A binder at this site has to satisfy several kinds of chemistry at once. The target, a DUF460 domain-containing protein from a Micrarchaeota archaeon, presents helices on which leucines and isoleucines lie among polar and basic residues, then a loop leading to an arginine-rich strand with an exposed backbone. The starting minibinder, 64 residues long, meets it with three strands and two helices. Nothing here is measured: all structures and effects on binding are computed.

Target sequence: MYVIVGIDAGINVGYAVLDLNGALVAAGVEKEANDETIVRIVAKIGIPSLVASDVSPAPSFVSKVAARFNVRVFTPNKSMTADEKRLIGSNIIDPHIRDAYAAAVKAYRNYANRLRQVDKLGTLEDKNKLKHLIIQGQALAKILKPEHKPKLPHIERRSVKKKSTKKRK

Starting binder: SINVYSTIRDGELRVVLEYDDGEIVEAPLSGIPEILYLYGGEMSDAAFERFIEVVPEMERLAAQ

## Variant 1: M43K

For M43K, the predicted verdict on binding is strongly unfavorable. The binder's Met43, in the loop between its helices, hydrogen-bonds through its backbone to the target's Arg114. With lysine, the model cannot place the binder reliably. A positive charge near Arg114 may be repelled, or the loop may need methionine to hold its shape.

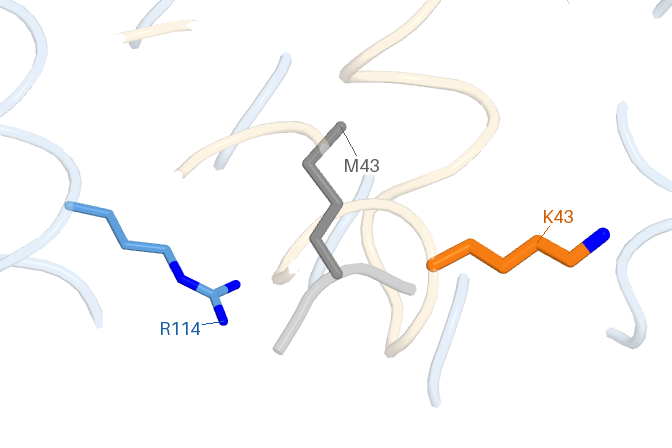
M43K beside the target's Arg114, with the old side chain gray, the new one orange and target residues blue. Dashes in these pictures mark polar contacts in a single prediction; the text follows the consensus of the predictions, so the two can differ.

## Variant 2: E23A

The binder bearing E23A is predicted to bind about as well as the best design so far, still the starting one. Glu23, on the third strand, forms salt bridges with the target's Arg157 and Arg168, whereas alanine only grazes Arg158 and Ser159. These ion pairs seem dispensable, perhaps because water competes for them.

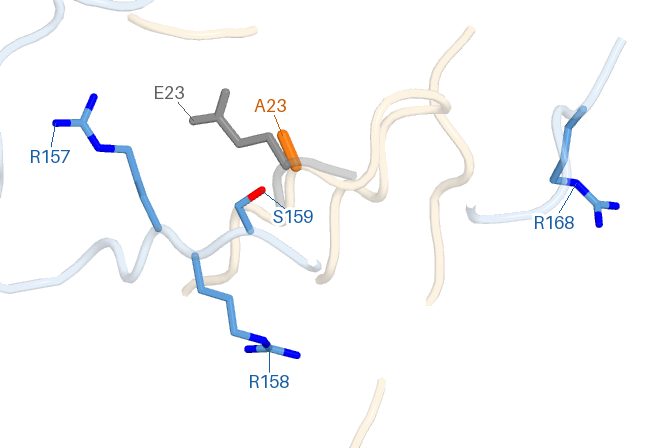
E23A with the target's Arg157, Arg158, Ser159 and Arg168.

## Variant 3: E49A

E49A leaves predicted binding about level. On the binder's second helix, glutamate and alanine alike only brush the target's Gln117, so there is little to lose or gain.

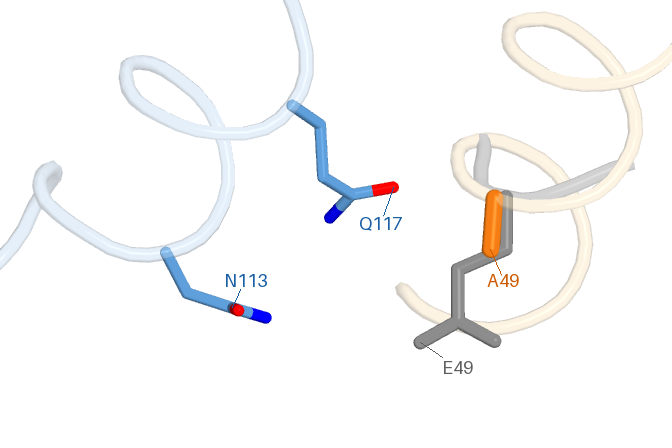
E49A near the target's Asn113 and Gln117.

## Variant 4: G40Q

The computed call on G40Q is neutral. The binder's Gly40, on the first helix, offers only a backbone hydrogen bond to the target's Arg114. Glutamine keeps it, lies against Ile134, and adds hydrogen bonds to Arg114, Gln138 and the Ile134 backbone. Possibly offsetting this, the binder's Glu23 and Tyr39 lose their bonds to Arg157, and its Ser44 loses a backbone bond to Arg114.

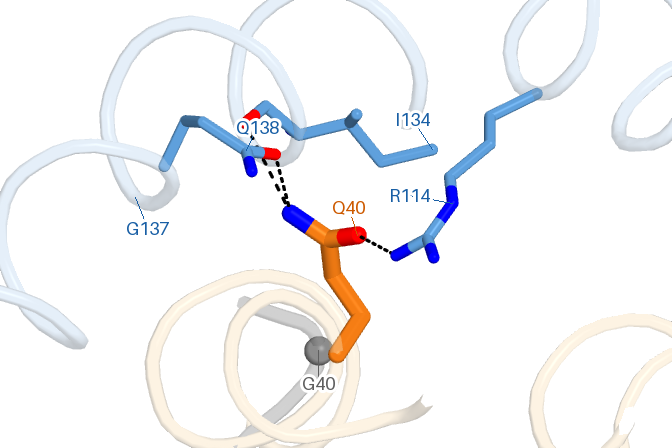
G40Q with the target's Arg114, Ile134, Gly137 and Gln138.

## Variant 5: E23F

With E23F, the modelled binding verdict is neutral. The salt bridges give way to a ring resting against the target's Pro146, Glu147, Arg157 and Arg168. Since acidic, small and aromatic side chains fare alike, binder position 23 appears to contribute little.

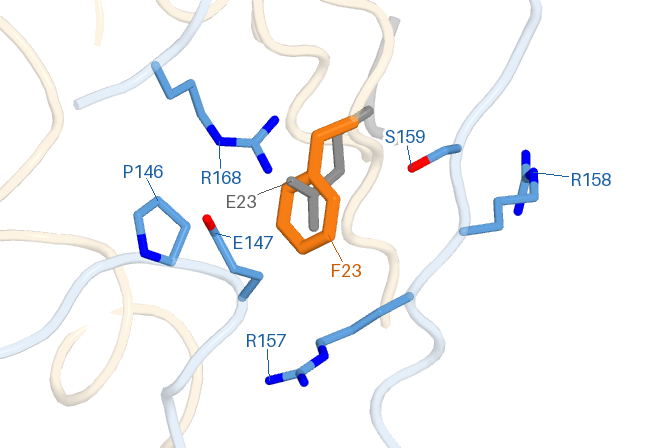
E23F with the target's Pro146, Glu147, Arg157, Arg158, Ser159 and Arg168.

## Variant 6: R9M/E42R/D45E/F48Y

The binder carrying R9M/E42R/D45E/F48Y is expected to bind far more weakly than the best design so far. Methionine at 9 gives up a salt bridge to the target's Glu156. Arginine at 42 replaces salt bridges to Lys149 and Arg168 with a like charge beside Lys149, while glutamate at 45 preserves the pairing with Arg114. Tyrosine at 48 hydrogen-bonds to the Arg114 backbone but loses phenylalanine's contact with Ile134. The charge reversal and lost hydrophobic contact are plausible causes, though neither is isolated.

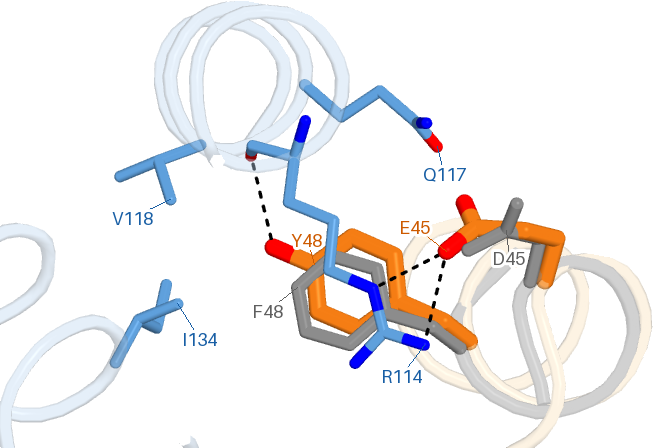
F48Y and D45E with the target's Arg114, Gln117, Val118 and Ile134.

## Variant 7: I24A/E34R/Y39F/E49A

Under I24A/E34R/Y39F/E49A, predicted binding moves downward. Alanine at 24 keeps the backbone pairing with the target's Arg158 but no longer lies against that residue. Phenylalanine at 39 touches Ile155 and Arg157, yet lacks the hydroxyl that bonded to Arg157 and leaves Lys149. Arginine at 34 adds contact with Ile155 while bringing positive charge toward a basic region. E49A is neutral alone, so the cost probably lies among the other three.

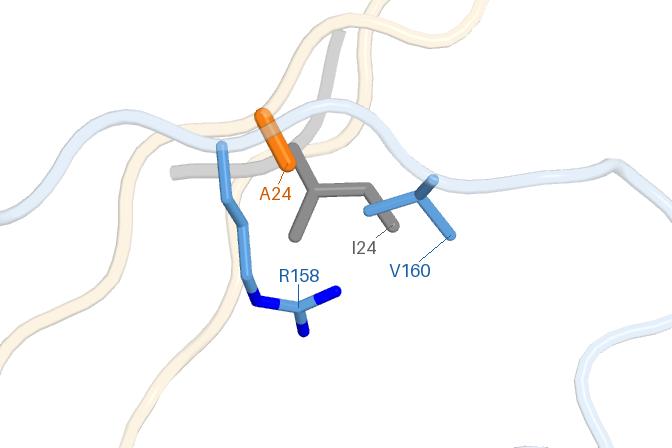
I24A with the target's Arg158 and Val160.

## Variant 8: Y37K

The model judges Y37K unfavorable for binding. Tyr37, on the binder's first helix, covers the target's Leu133, Gln136 and Leu140. Lysine still reaches the leucines but loses Gln136. A flexible, charged side chain is probably a poor cover for this largely nonpolar patch.

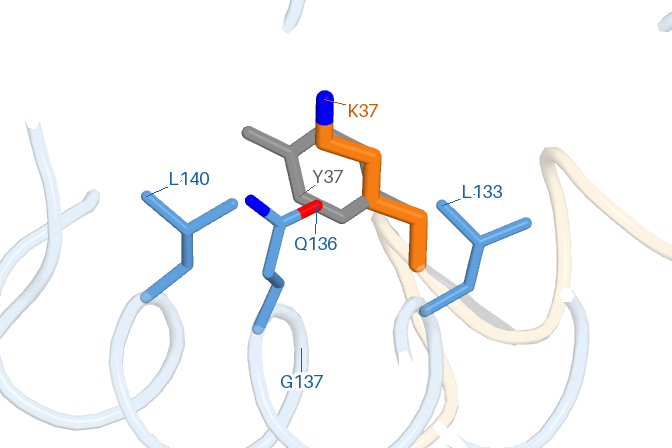
Y37K against the target's Leu133, Gln136, Gly137 and Leu140.

## Variant 9: I24T

For I24T, the predicted verdict is neutral. Threonine preserves the backbone pairing with the target's Arg158 but gives up isoleucine's packing against Arg158 and Val160, and the binder's Gly22 loses its backbone bond to Val160. This end of the strand pairing seems able to loosen at little cost.

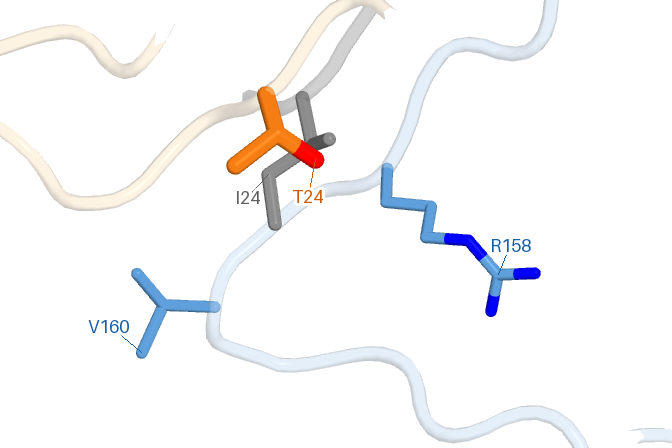
I24T with the target's Arg158 and Val160.

## Variant 10: R9K/I35L/D45Y/F48Y

With R9K/I35L/D45Y/F48Y, the binder is predicted to hold the target far worse than the best design so far. No trustworthy complex emerges, so the new contacts are unknown. Previously, Arg9 paired with the target's Glu156, Ile35 met Ile155, Asp45 paired with Arg114, and Phe48 lay against Arg114, Gln117 and Ile134. Tyrosine at 45 cannot form that salt bridge, and F48Y appears in a second large loss, but the blame cannot be apportioned.

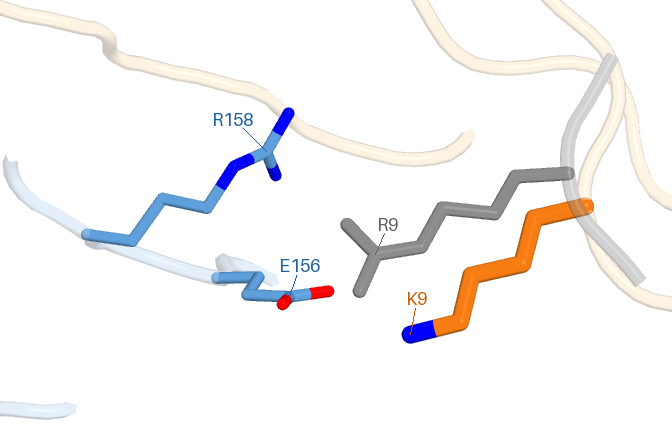
R9K near the target's Glu156 and Arg158, with the variant laid onto the earlier design's pose.

## Variant 11: Y19Q/D21W/P33V/V55Y

Y19Q/D21W/P33V/V55Y sends predicted binding sharply downward. Glutamine at 19 loses tyrosine's contact with the target's Arg168, and tryptophan at 21 finds no lasting partner where aspartate had only marginal ones. Valine at 33 meets Leu133 instead of Leu130, and tyrosine at 55 meets Leu130 instead of Leu121. The binder's Ile32, Ile35 and Ile52 also lose contacts, suggesting that the substitutions together unseat its helices.

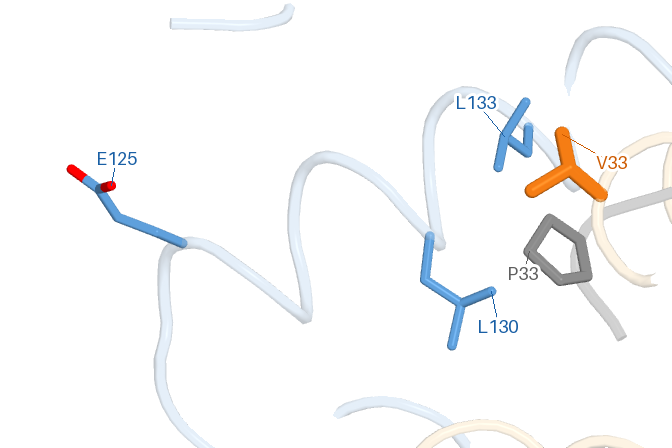
P33V with the target's Glu125, Leu130 and Leu133.

## Variant 12: D21L/L36Q/M43K/D45M

The computed call on D21L/L36Q/M43K/D45M is strongly unfavorable, and the binder's placement is uncertain. M43K does this alone, so little can be learned about its companions. L36Q makes polar a side chain that lay against the target's Leu130 and Ile134, D45M removes an acidic partner of Arg114, and D21L alters a loop at the fringe of the interface.

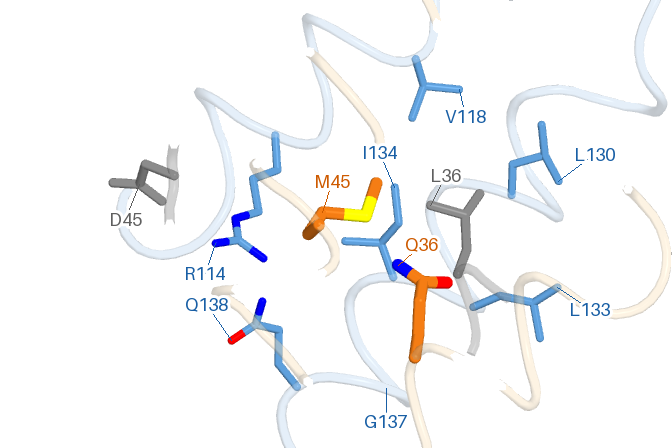
L36Q and D45M near the target's Arg114, Leu130 and Ile134, with the variant laid onto the earlier design's pose.

## Variant 13: G40N

For G40N, the predicted binding verdict is favorable. Asparagine retains glycine's backbone bond to the target's Arg114, nestles against Ile134, and hydrogen-bonds to Arg114, Gln138 and the Ile134 backbone. Glutamine reaches the same partners without benefit, so those contacts alone do not explain the gain. The shorter amide may fit with less strain, and here the binder keeps its bonds to Arg157. G40N is carried forward.

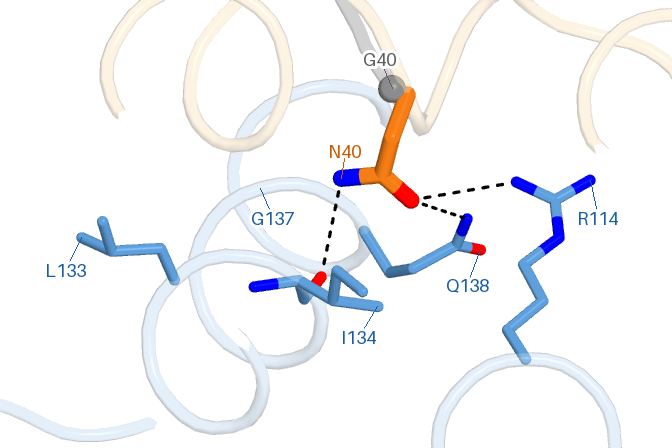
G40N with the target's Arg114, Leu133, Ile134, Gly137 and Gln138.

## Variant 14: G41A

The binder bearing G41A is modelled as binding better than the best design so far. Gly41 only skims the target's Arg114, Gly137, Gln138 and Ala141, whereas alanine settles against Gln138. The binder's Tyr37 also gains contact with Gly137. The added methyl probably fills a small gap, and may steady the first helix, since alanine favors helices more than glycine does. G41A is kept alongside G40N.

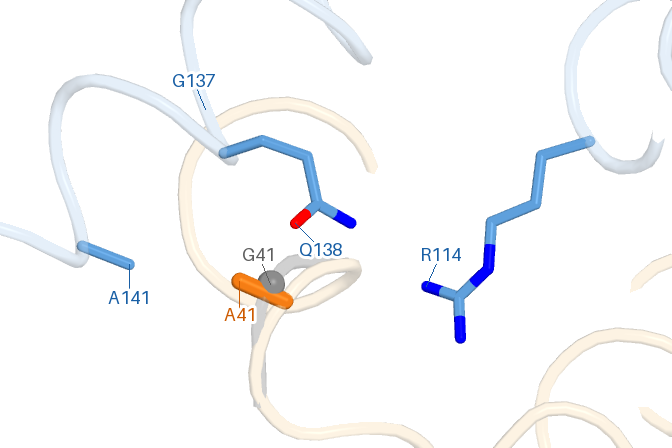
G41A with the target's Arg114, Gly137, Gln138 and Ala141.

## Variant 15: Y37L

Y37L moves predicted binding neither up nor down appreciably. Leucine retains the target's Leu133 and Gln136 but relinquishes Gly137 and Leu140. Given the earlier result with lysine, binder position 37 seems to need an uncharged, hydrophobic side chain, though not necessarily a ring. Tyrosine stays for now.

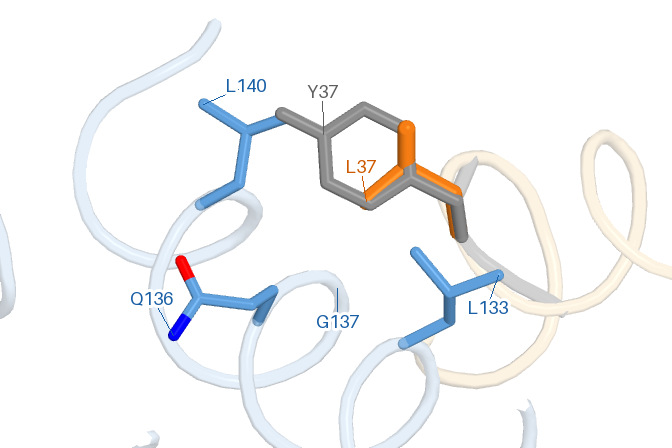
Y37L against the target's Leu133, Gln136, Gly137 and Leu140.

## Variant 16: E53D

The model rates E53D neutral for binding. Neither acid at this position on the binder's second helix makes lasting contact with the target, and the polar bonds gained elsewhere bring no evident benefit.

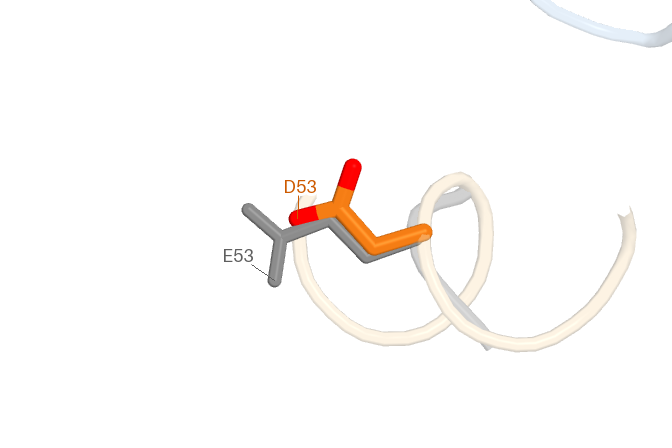
E53D, with no target residue close enough to be drawn.

## Variant 17: I32V

For I32V, the computed verdict is neutral. Ile32, on the binder's first helix, rests against the target's Leu124, which the shorter valine scarcely reaches. That contact appears to matter little, unless a new bond from the binder's Glu34 to the Ile155 backbone compensates.

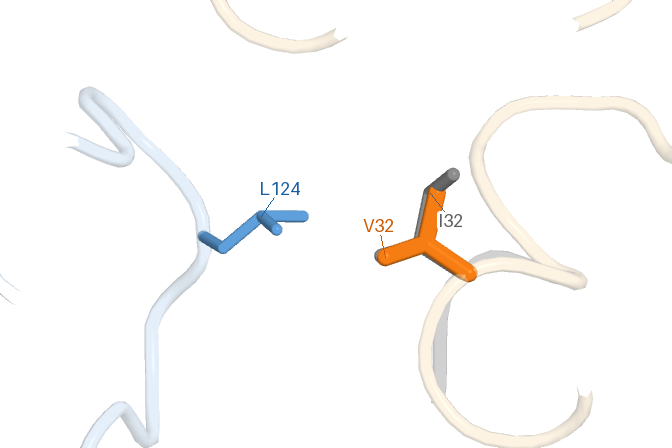
I32V beside the target's Leu124.

## Variant 18: V25A/Y37L/D45E/P56A

The binder carrying V25A/Y37L/D45E/P56A is predicted to bind better than the best design so far. Position 25 stays marginal to the target's strand, and leucine at 37 again trades tyrosine's wider coverage for just Leu133 and Gln136. Glutamate at 45 keeps the salt bridge to Arg114 and now also lies along that residue. Alanine at 56 has less contact with Leu121 than proline did, but the binder's Glu59 now reaches that leucine.

Removing a proline may relax the second helix, and the longer acid may suit Arg114. Neither idea is tested separately, and Y37L alone is neutral. All four substitutions are carried forward.

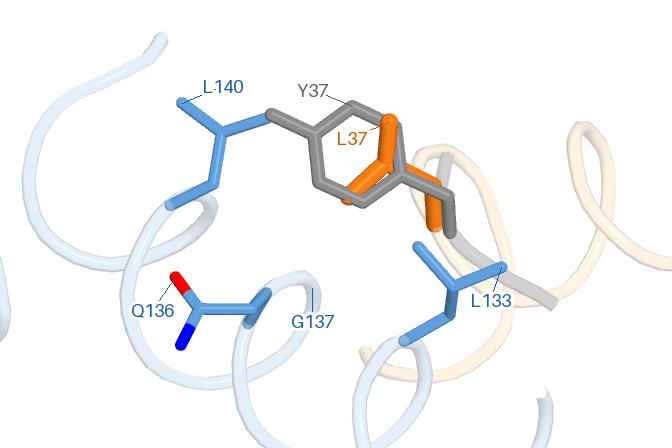
Y37L with the target's Leu133, Gln136, Gly137 and Leu140.

## Variant 19: E18A

E18A makes no clear difference to predicted binding. Neither glutamate nor alanine at this position on the binder's second strand engages the target consistently, and the substitution is not kept.

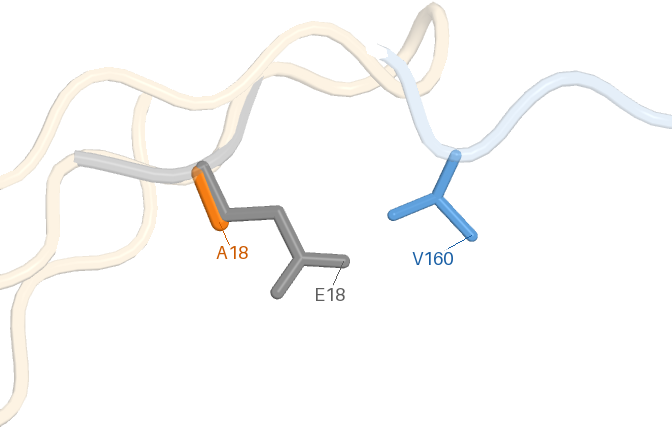
E18A near the target's Val160.

## What the target asks of a binder

The best design overall is variant 18, which differs from the start by V25A/Y37L/G40N/G41A/D45E/P56A. Its predicted binding is far better than the starting binder's, and its interface is modelled with confidence.

Final binder: SINVYSTIRDGELRVVLEYDDGEIAEAPLSGIPEILLLYNAEMSEAAFERFIEVVAEMERLAAQ

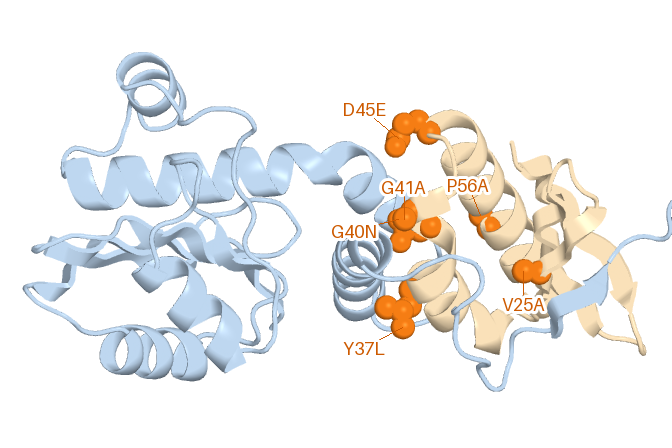
The whole final complex, target pale blue and binder pale orange, with side chains that differ from the start as orange spheres.

The predictions favor a close fit around the target's Arg114, Ile134 and Gln138. The clearest evidence is for asparagine at binder position 40, a short amide that hydrogen-bonds to all three, and alanine at 41. Nearby, they favor keeping Met43 and an acid at 45.

The target's helices are covered by the binder's Pro33, Leu36, Phe48, Ile52 and Val55, with leucine or tyrosine at 37. Along the target's loop and strand, binder residues 22, 24 and 26 pair backbone to backbone with Val160, Arg158 and Glu156. Ile35 meets Ile155, Tyr39 bonds to Arg157, Glu42 pairs with Lys149, and Arg14 pairs with Glu156. Apart from position 37, the case for this coverage and these pairings rests mainly on modelled contacts and combined substitutions. Binder positions 18, 23, 24, 32, 49 and 53 tolerate the single changes tried.

The predictions argue most directly against lysine at 43 or 37. Arginine at 34 or 42, glutamine at 36, and tyrosine at 48 or 55 occur only within unfavorable combinations, so they warrant caution. Extra contacts do not by themselves improve predicted binding, as glutamine at 40 and phenylalanine at 23 show.